Designing a Nanobody Against a Staphylococcaceae Acetyltransferase

The surface this nanobody covers on its target, a Staphylococcaceae acetyltransferase, consists mostly of β-strands bearing aromatic and small side chains, bordered by a helix and polar loops.

Target sequence: MLPDSTIYVYYADNQIIGFAGLYEQYIAGIFITDNYRNKGRGRLILERLKTDYSVLNLHVYEKNEGATRFYTKHHFEIRSKEFEEATQEYEYLMEWSSN

Starting nanobody: QWQLVESGGGLVQAGGSLRLSCTASGFTISRFRMGWYRQTAGNEREWVAWIFPFGATVYADSVKGRFTISRDNAKNTVYLQMNSLKPEDTAVYYCAAAPLGAVSDESDLYWGQGTPVTVSS

Here is the predicted structure of the unmutated complex.
Amino acid sequence: MLPDSTIYVYYADNQIIGFAGLYEQYIAGIFITDNYRNKGRGRLILERLKTDYSVLNLHVYEKNEGATRFYTKHHFEIRSKEFEEATQEYEYLMEWSSN
Amino acid sequence: QWQLVESGGGLVQAGGSLRLSCTASGFTISRFRMGWYRQTAGNEREWVAWIFPFGATVYADSVKGRFTISRDNAKNTVYLQMNSLKPEDTAVYYCAAAPLGAVSDESDLYWGQGTPVTVSS
């Protein structure tokens, strides 16, 4: 039985330059390569997801200030903060919703 | 301390197979996107495959159909089964772990030390 997951792939010049893996509305992973030195590629992936979903959420480690800033810039908000015992790290649940 | 240790590399004839392993310590891989990269001398690391926590996989076009990434969360280990190997697959193979929320390229990843693979013609 296949899991309820979706993979979005972003191409440029016949190469994969990014992808997002989701389980339902949860972003389990997102990757954007800087090979072409273009800083806006993450925005394009998120804008594509927002056309298909009314809610998106994910976790970010508190120490990853760059990722928190990226998602906040793209209108995700911190909903909660939890301690993850396995890594000894604090993590945020971040969420975006359409109005 | 988070560590990733690869094993299983070596010398193999073209058309052959190898299975790489990567065992994590200091964290559990269950929530992490895990992957493999490879690097030839003088070049940047090249993405090979990713596996998501929910089990879905993504492959670079150059290895699709020949390589299979898998995970065994109980053993805290990720595998790369490499079949139908070609001389151009010769590289040092690196295991990678993407922390929660990692969004940029290779700079946010945790890396193993690498395991060399040589495919002879």

All structures here are computed, so every effect on binding is a prediction rather than a measurement. Numbering is sequential along each chain and follows no antibody scheme. Mutations are always in the binder, and each design is built on and compared with the baseline, the best design so far.

1. Problem: V58 in CDR2 touches target I7. D105 in CDR3 rests against target F31 and T33 and hydrogen-bonds to the backbone of I32 and D34, near D34's negative charge. What do V58D and D105R do together? Solution: Predicted affinity falls sharply, and the complex cannot be modeled reliably. Either a charge beside isoleucine or arginine's bulk could be responsible.

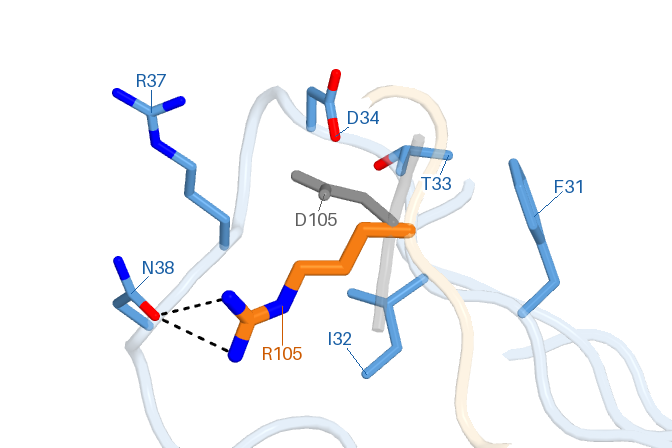
D105R near target F31, T33, D34 and R37, with the old side chain gray, the new one orange and target residues blue. Throughout, dashed lines are the polar contacts of just the one model drawn; only those that persist from model to model count as bonds in the text.

2. Problem: Y110 in CDR3 hydrogen-bonds to target K63. How does Y110W compare? Solution: Predicted affinity is essentially unchanged, and the baseline stays. Tryptophan finds no lasting contact, suggesting that the bond contributes little.

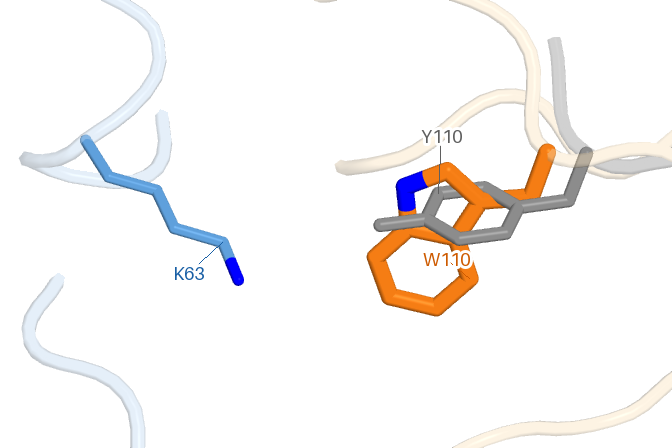
Y110W beside target K63.

3. Problem: G101 in CDR3 shares a backbone hydrogen bond with target H59. What follows from G101I? Solution: The predicted effect is strongly negative, with no dependable binding pose. A backbone lying this close to the target probably leaves little room for a side chain.

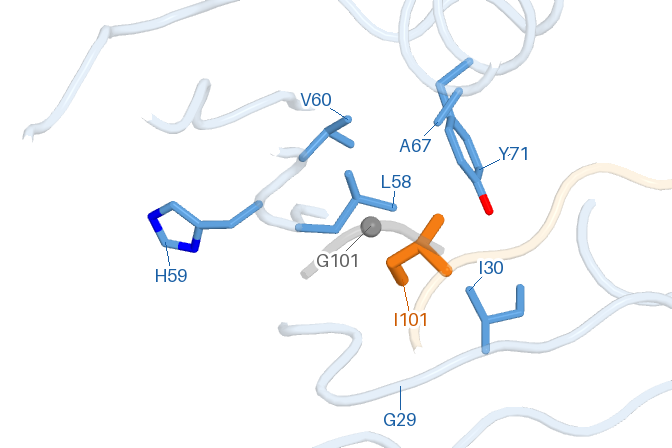
G101I among target I30, L58, H59 and Y71.

4. Problem: F54 in CDR2 nestles among target S5, I7, G21, L22, Y23 and A28. How does F54L fare? Solution: It underperforms in silico. Leucine reaches only target P3 and Y23, so the broad, flat ring seems better suited to covering this patch.

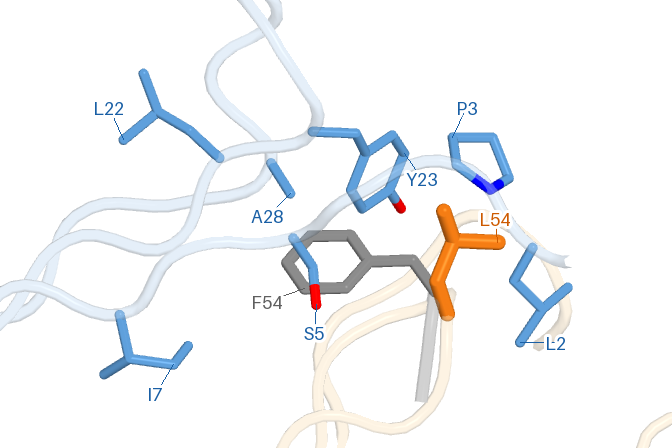
F54L with target P3, S5, I7, L22, Y23 and A28.

5. Problem: F52 in CDR2 lies against target I7, F19, A20, G21 and G29. What does F52W do? Solution: It is expected to reduce affinity greatly. No trustworthy pose emerges, perhaps because this site fits phenylalanine too closely to accept a larger ring.

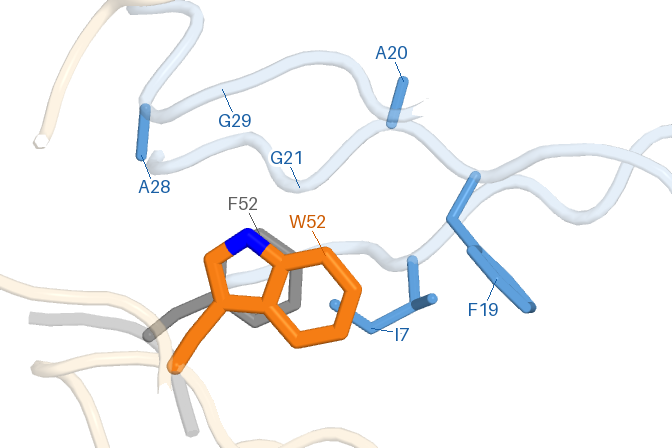
F52W among target I7, F19, A20, G21 and G29.

6. Problem: P53 in CDR2 only grazes target A28. What happens with P53Y? Solution: Predicted affinity falls. Tyrosine settles against target A28, but binder F52 loses target G29. Proline may shape the loop for its aromatic neighbors.

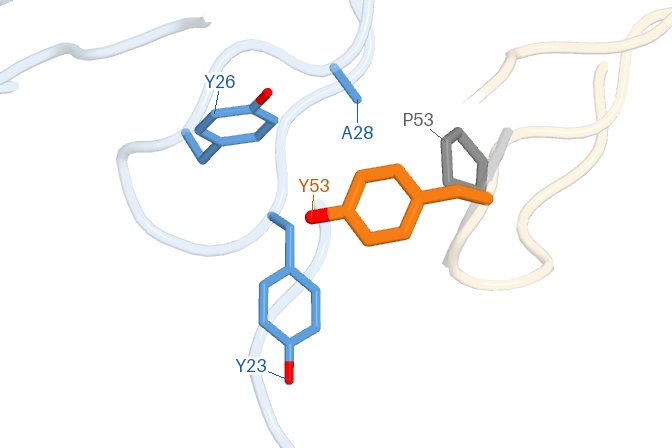
P53Y near target Y23, Y26 and A28.

7. Problem: G101 bonds to the backbone of target H59. How does the charged replacement G101D behave? Solution: The predicted effect is negative. Aspartate hydrogen-bonds to target N64 and the backbone of Y61, but binder F32, R33 and F54 each give up a contact. Making room for a side chain here appears to disturb the wider interface.

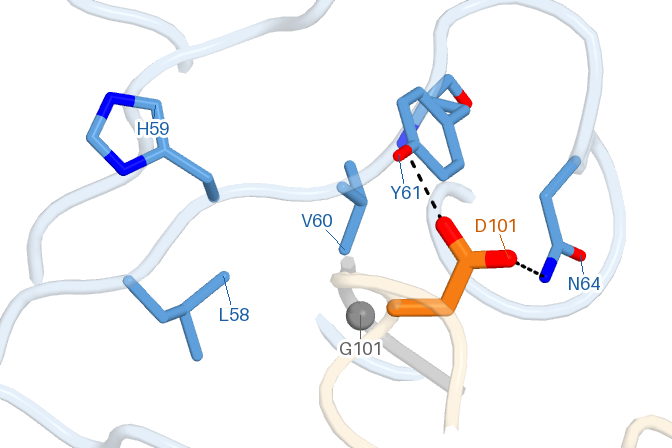
G101D beside target H59, Y61 and N64.

8. Problem: L100 in CDR3 leans on target H59 and Y61. What comes of L100Y? Solution: This design underperforms in silico. Tyrosine keeps both contacts and hydrogen-bonds to target E84, while binder W2, F32 and R33 lose contacts. Accommodating the ring may cost more than the new bond returns.

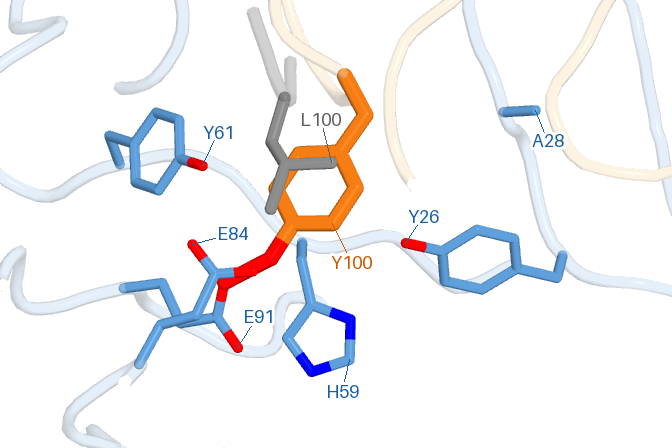
L100Y with target H59, Y61 and E84.

9. Problem: R33 in CDR1 touches target F19 and hydrogen-bonds to the backbone of I30. What is the effect of R33M? Solution: Predicted affinity rises, and this becomes the baseline. Methionine contacts target F19, G29 and F31, and binder W50 and E106 also reach F31. A flexible, nonpolar side chain probably suits this aromatic patch better than a charge.

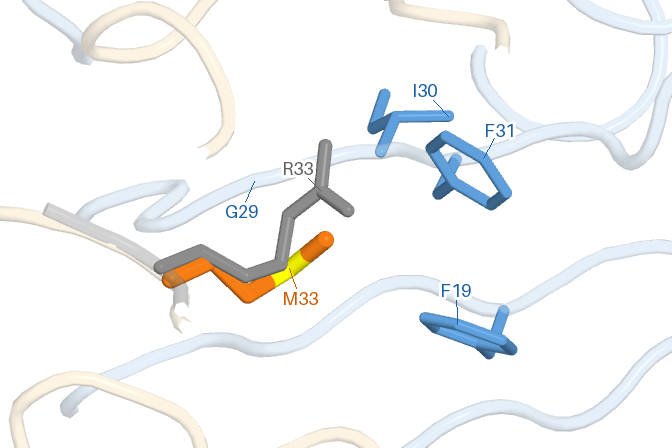
R33M among target F19, G29, I30 and F31.

10. Problem: D105 now forms a salt bridge with target R37 but remains near the negative D34. How does D105S compare? Solution: It is expected to enhance affinity and is carried forward. Serine hydrogen-bonds to both target residues, and binder F54 regains contacts. A small, neutral side chain likely relieves repulsion while preserving polar interactions.

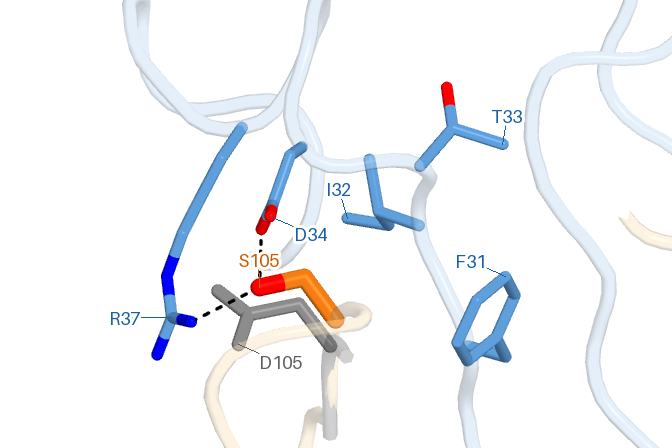
D105S beside target D34 and R37.

11. Problem: V58 rests on target F19 in this baseline. What does V58I do? Solution: Predicted affinity holds level, so valine stays. Isoleucine adds a contact with target V9 while binder F54 loses target I7, possibly an even trade.

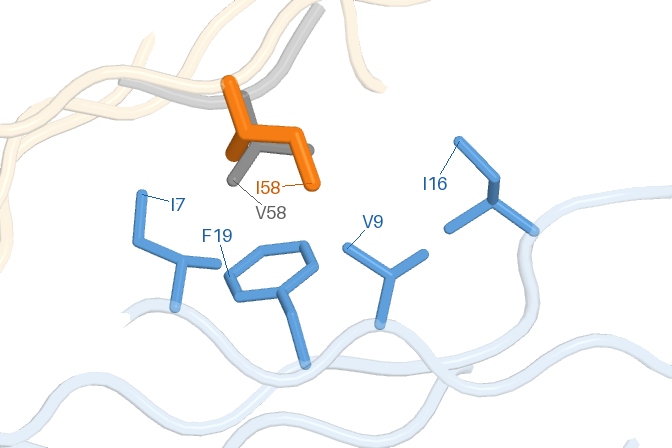
V58I near target I7, V9, I16 and F19.

12. Problem: In CDR3, the backbone of G101 hydrogen-bonds to target Y71, and that of S107 to target D34. How do G101F and S107K fare together? Solution: The pair underperforms by a wide margin in silico. Phenylalanine meets target Y61 and N64, binder F32 loses Y61, and lysine merely brushes target D34 and R37. Crowding at position 101 would fit the earlier designs, but neither mutation is isolated.

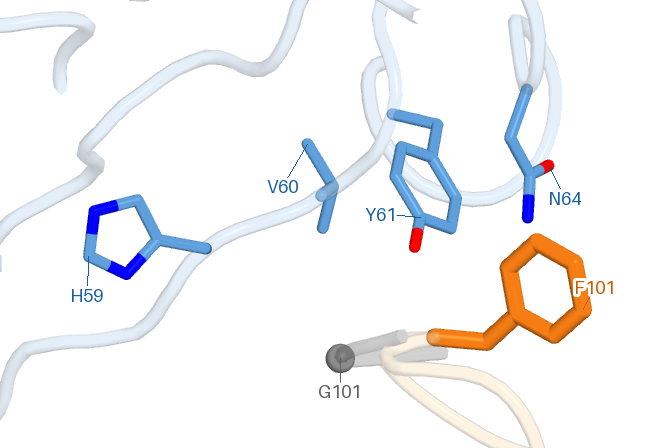
G101F with target H59, V60, Y61 and N64.

13. Problem: S104 in CDR3 pairs its backbone with those of target I30 and I32. What follows from S104G? Solution: The mutation is expected to reduce affinity. Both hydrogen bonds disappear, and neighboring binder V103 loses the same target residues. Glycine's flexibility probably loosens this stretch, so a side chain can matter even where the backbone makes the bonds.

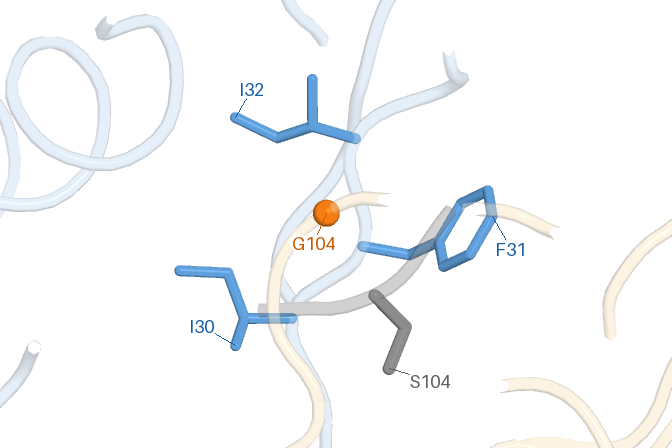
S104G alongside target I30, F31 and I32.

14. Problem: In CDR3, P99 hardly reaches target N64, while L100 contacts target H59 and Y61. What do P99D and L100P do together? Solution: They outperform the baseline in silico, and both are kept. Aspartate hydrogen-bonds to target N64 and proline sits against Y61. Binder W2, F27 and T28 gain contacts with target K63, T87 and A86, respectively. The new bond and a reshaped loop may both help, though this design cannot separate them.

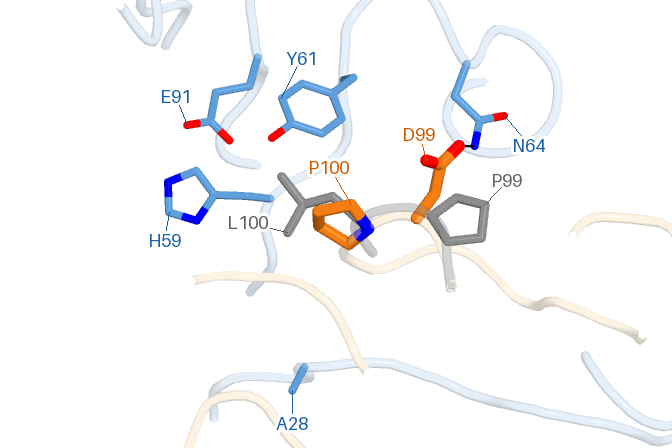
P99D and L100P near target H59, Y61 and N64.

15. Problem: P100 now sits against target Y61. How does P100A compare? Solution: Predicted affinity falls. Alanine still touches Y61, but binder G101 and A102 lose their backbone bonds to target A28 and I30. Proline's ring plausibly holds the following residues in position.

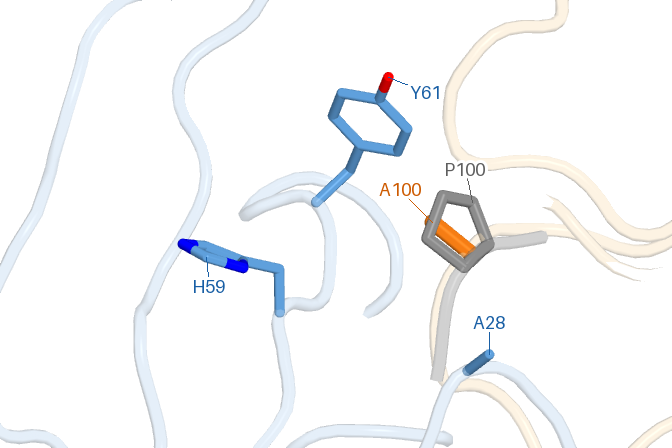
P100A with target A28, H59 and Y61.

16. Problem: Y110 only skims target K63 in this baseline. What happens with Y110L? Solution: The predicted effect is neutral, and tyrosine stays. Like tryptophan earlier, leucine makes no persistent contact, so this position seems peripheral.

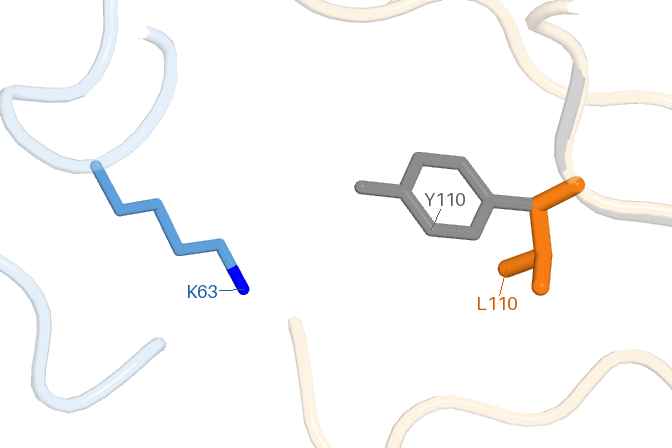
Y110L beside target K63.

17. Problem: A56 in CDR2 touches target I7. E106 in CDR3 lies against target F31 and T33 and hydrogen-bonds with D34, which shares its charge. What comes of A56Y with E106V? Solution: The predicted effect is strongly negative. Tyrosine retains target I7, valine contacts only target R37, and binder F27, T28 and R31 lose contacts. Losing glutamate's interactions is a plausible cause, but tyrosine's bulk could also contribute.

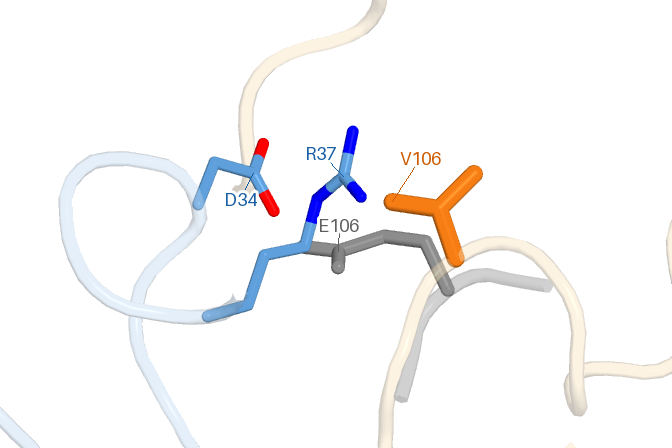
E106V near target D34 and R37, with the old binder superimposed on the new pose.

18. Problem: D99 hydrogen-bonds to target N64. What does the reversion D99P do with P100 still in place? Solution: It is expected to reduce affinity. Proline makes no stable contact, and binder W2 loses target Y61, K63 and T87. Aspartate therefore appears to contribute, whether through its bond or by avoiding the stiffness of consecutive prolines.

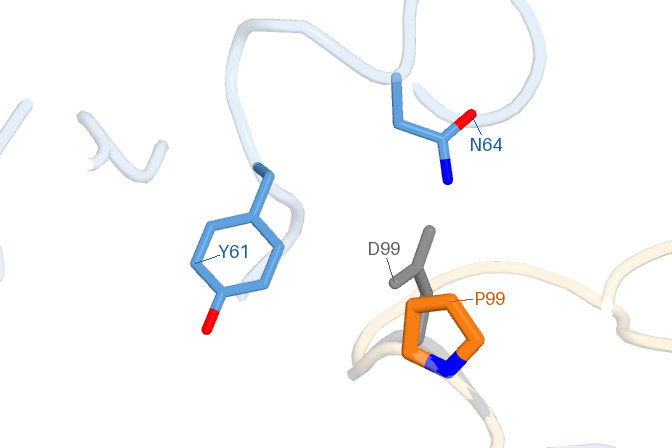
D99P beside target Y61 and N64.

The best design overall is design 14, which carries R33M, P99D, L100P and D105S. It far outperforms the starting nanobody in silico, and its interface is modeled with confidence.

Final nanobody: QWQLVESGGGLVQAGGSLRLSCTASGFTISRFMMGWYRQTAGNEREWVAWIFPFGATVYADSVKGRFTISRDNAKNTVYLQMNSLKPEDTAVYYCAAADPGAVSSESDLYWGQGTPVTVSS

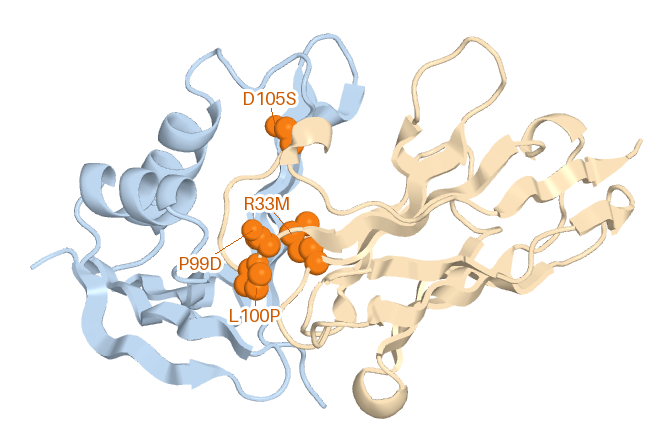
The final complex, with the target pale blue, the binder pale orange and side chains that differ from the start as orange spheres.

Against this target, the predictions favor nonpolar cover for the strands around target I7, F19, Y23 and F31, supplied by methionine at binder position 33 and phenylalanines at 52 and 54, with proline between them. In CDR3, they favor a backbone that pairs with target A28, I30 and I32, apparently supported by a rigid P100, a minimal G101 and serine rather than glycine at 104.

At the polar edges, the models prefer aspartate at binder position 99, facing target N64, and a small, neutral serine at 105, facing target D34 and R37. The best design also retains binder E106 against target F31 and the salt bridges from binder R31 to target E84 and E91. Binder position 110 tolerates other large, uncharged residues, and 58 accepts valine or isoleucine. The predictions argue against adding a side chain at 101, introducing larger rings at 52, 53 or 100, or shrinking 54, even when the replacement gains a contact of its own.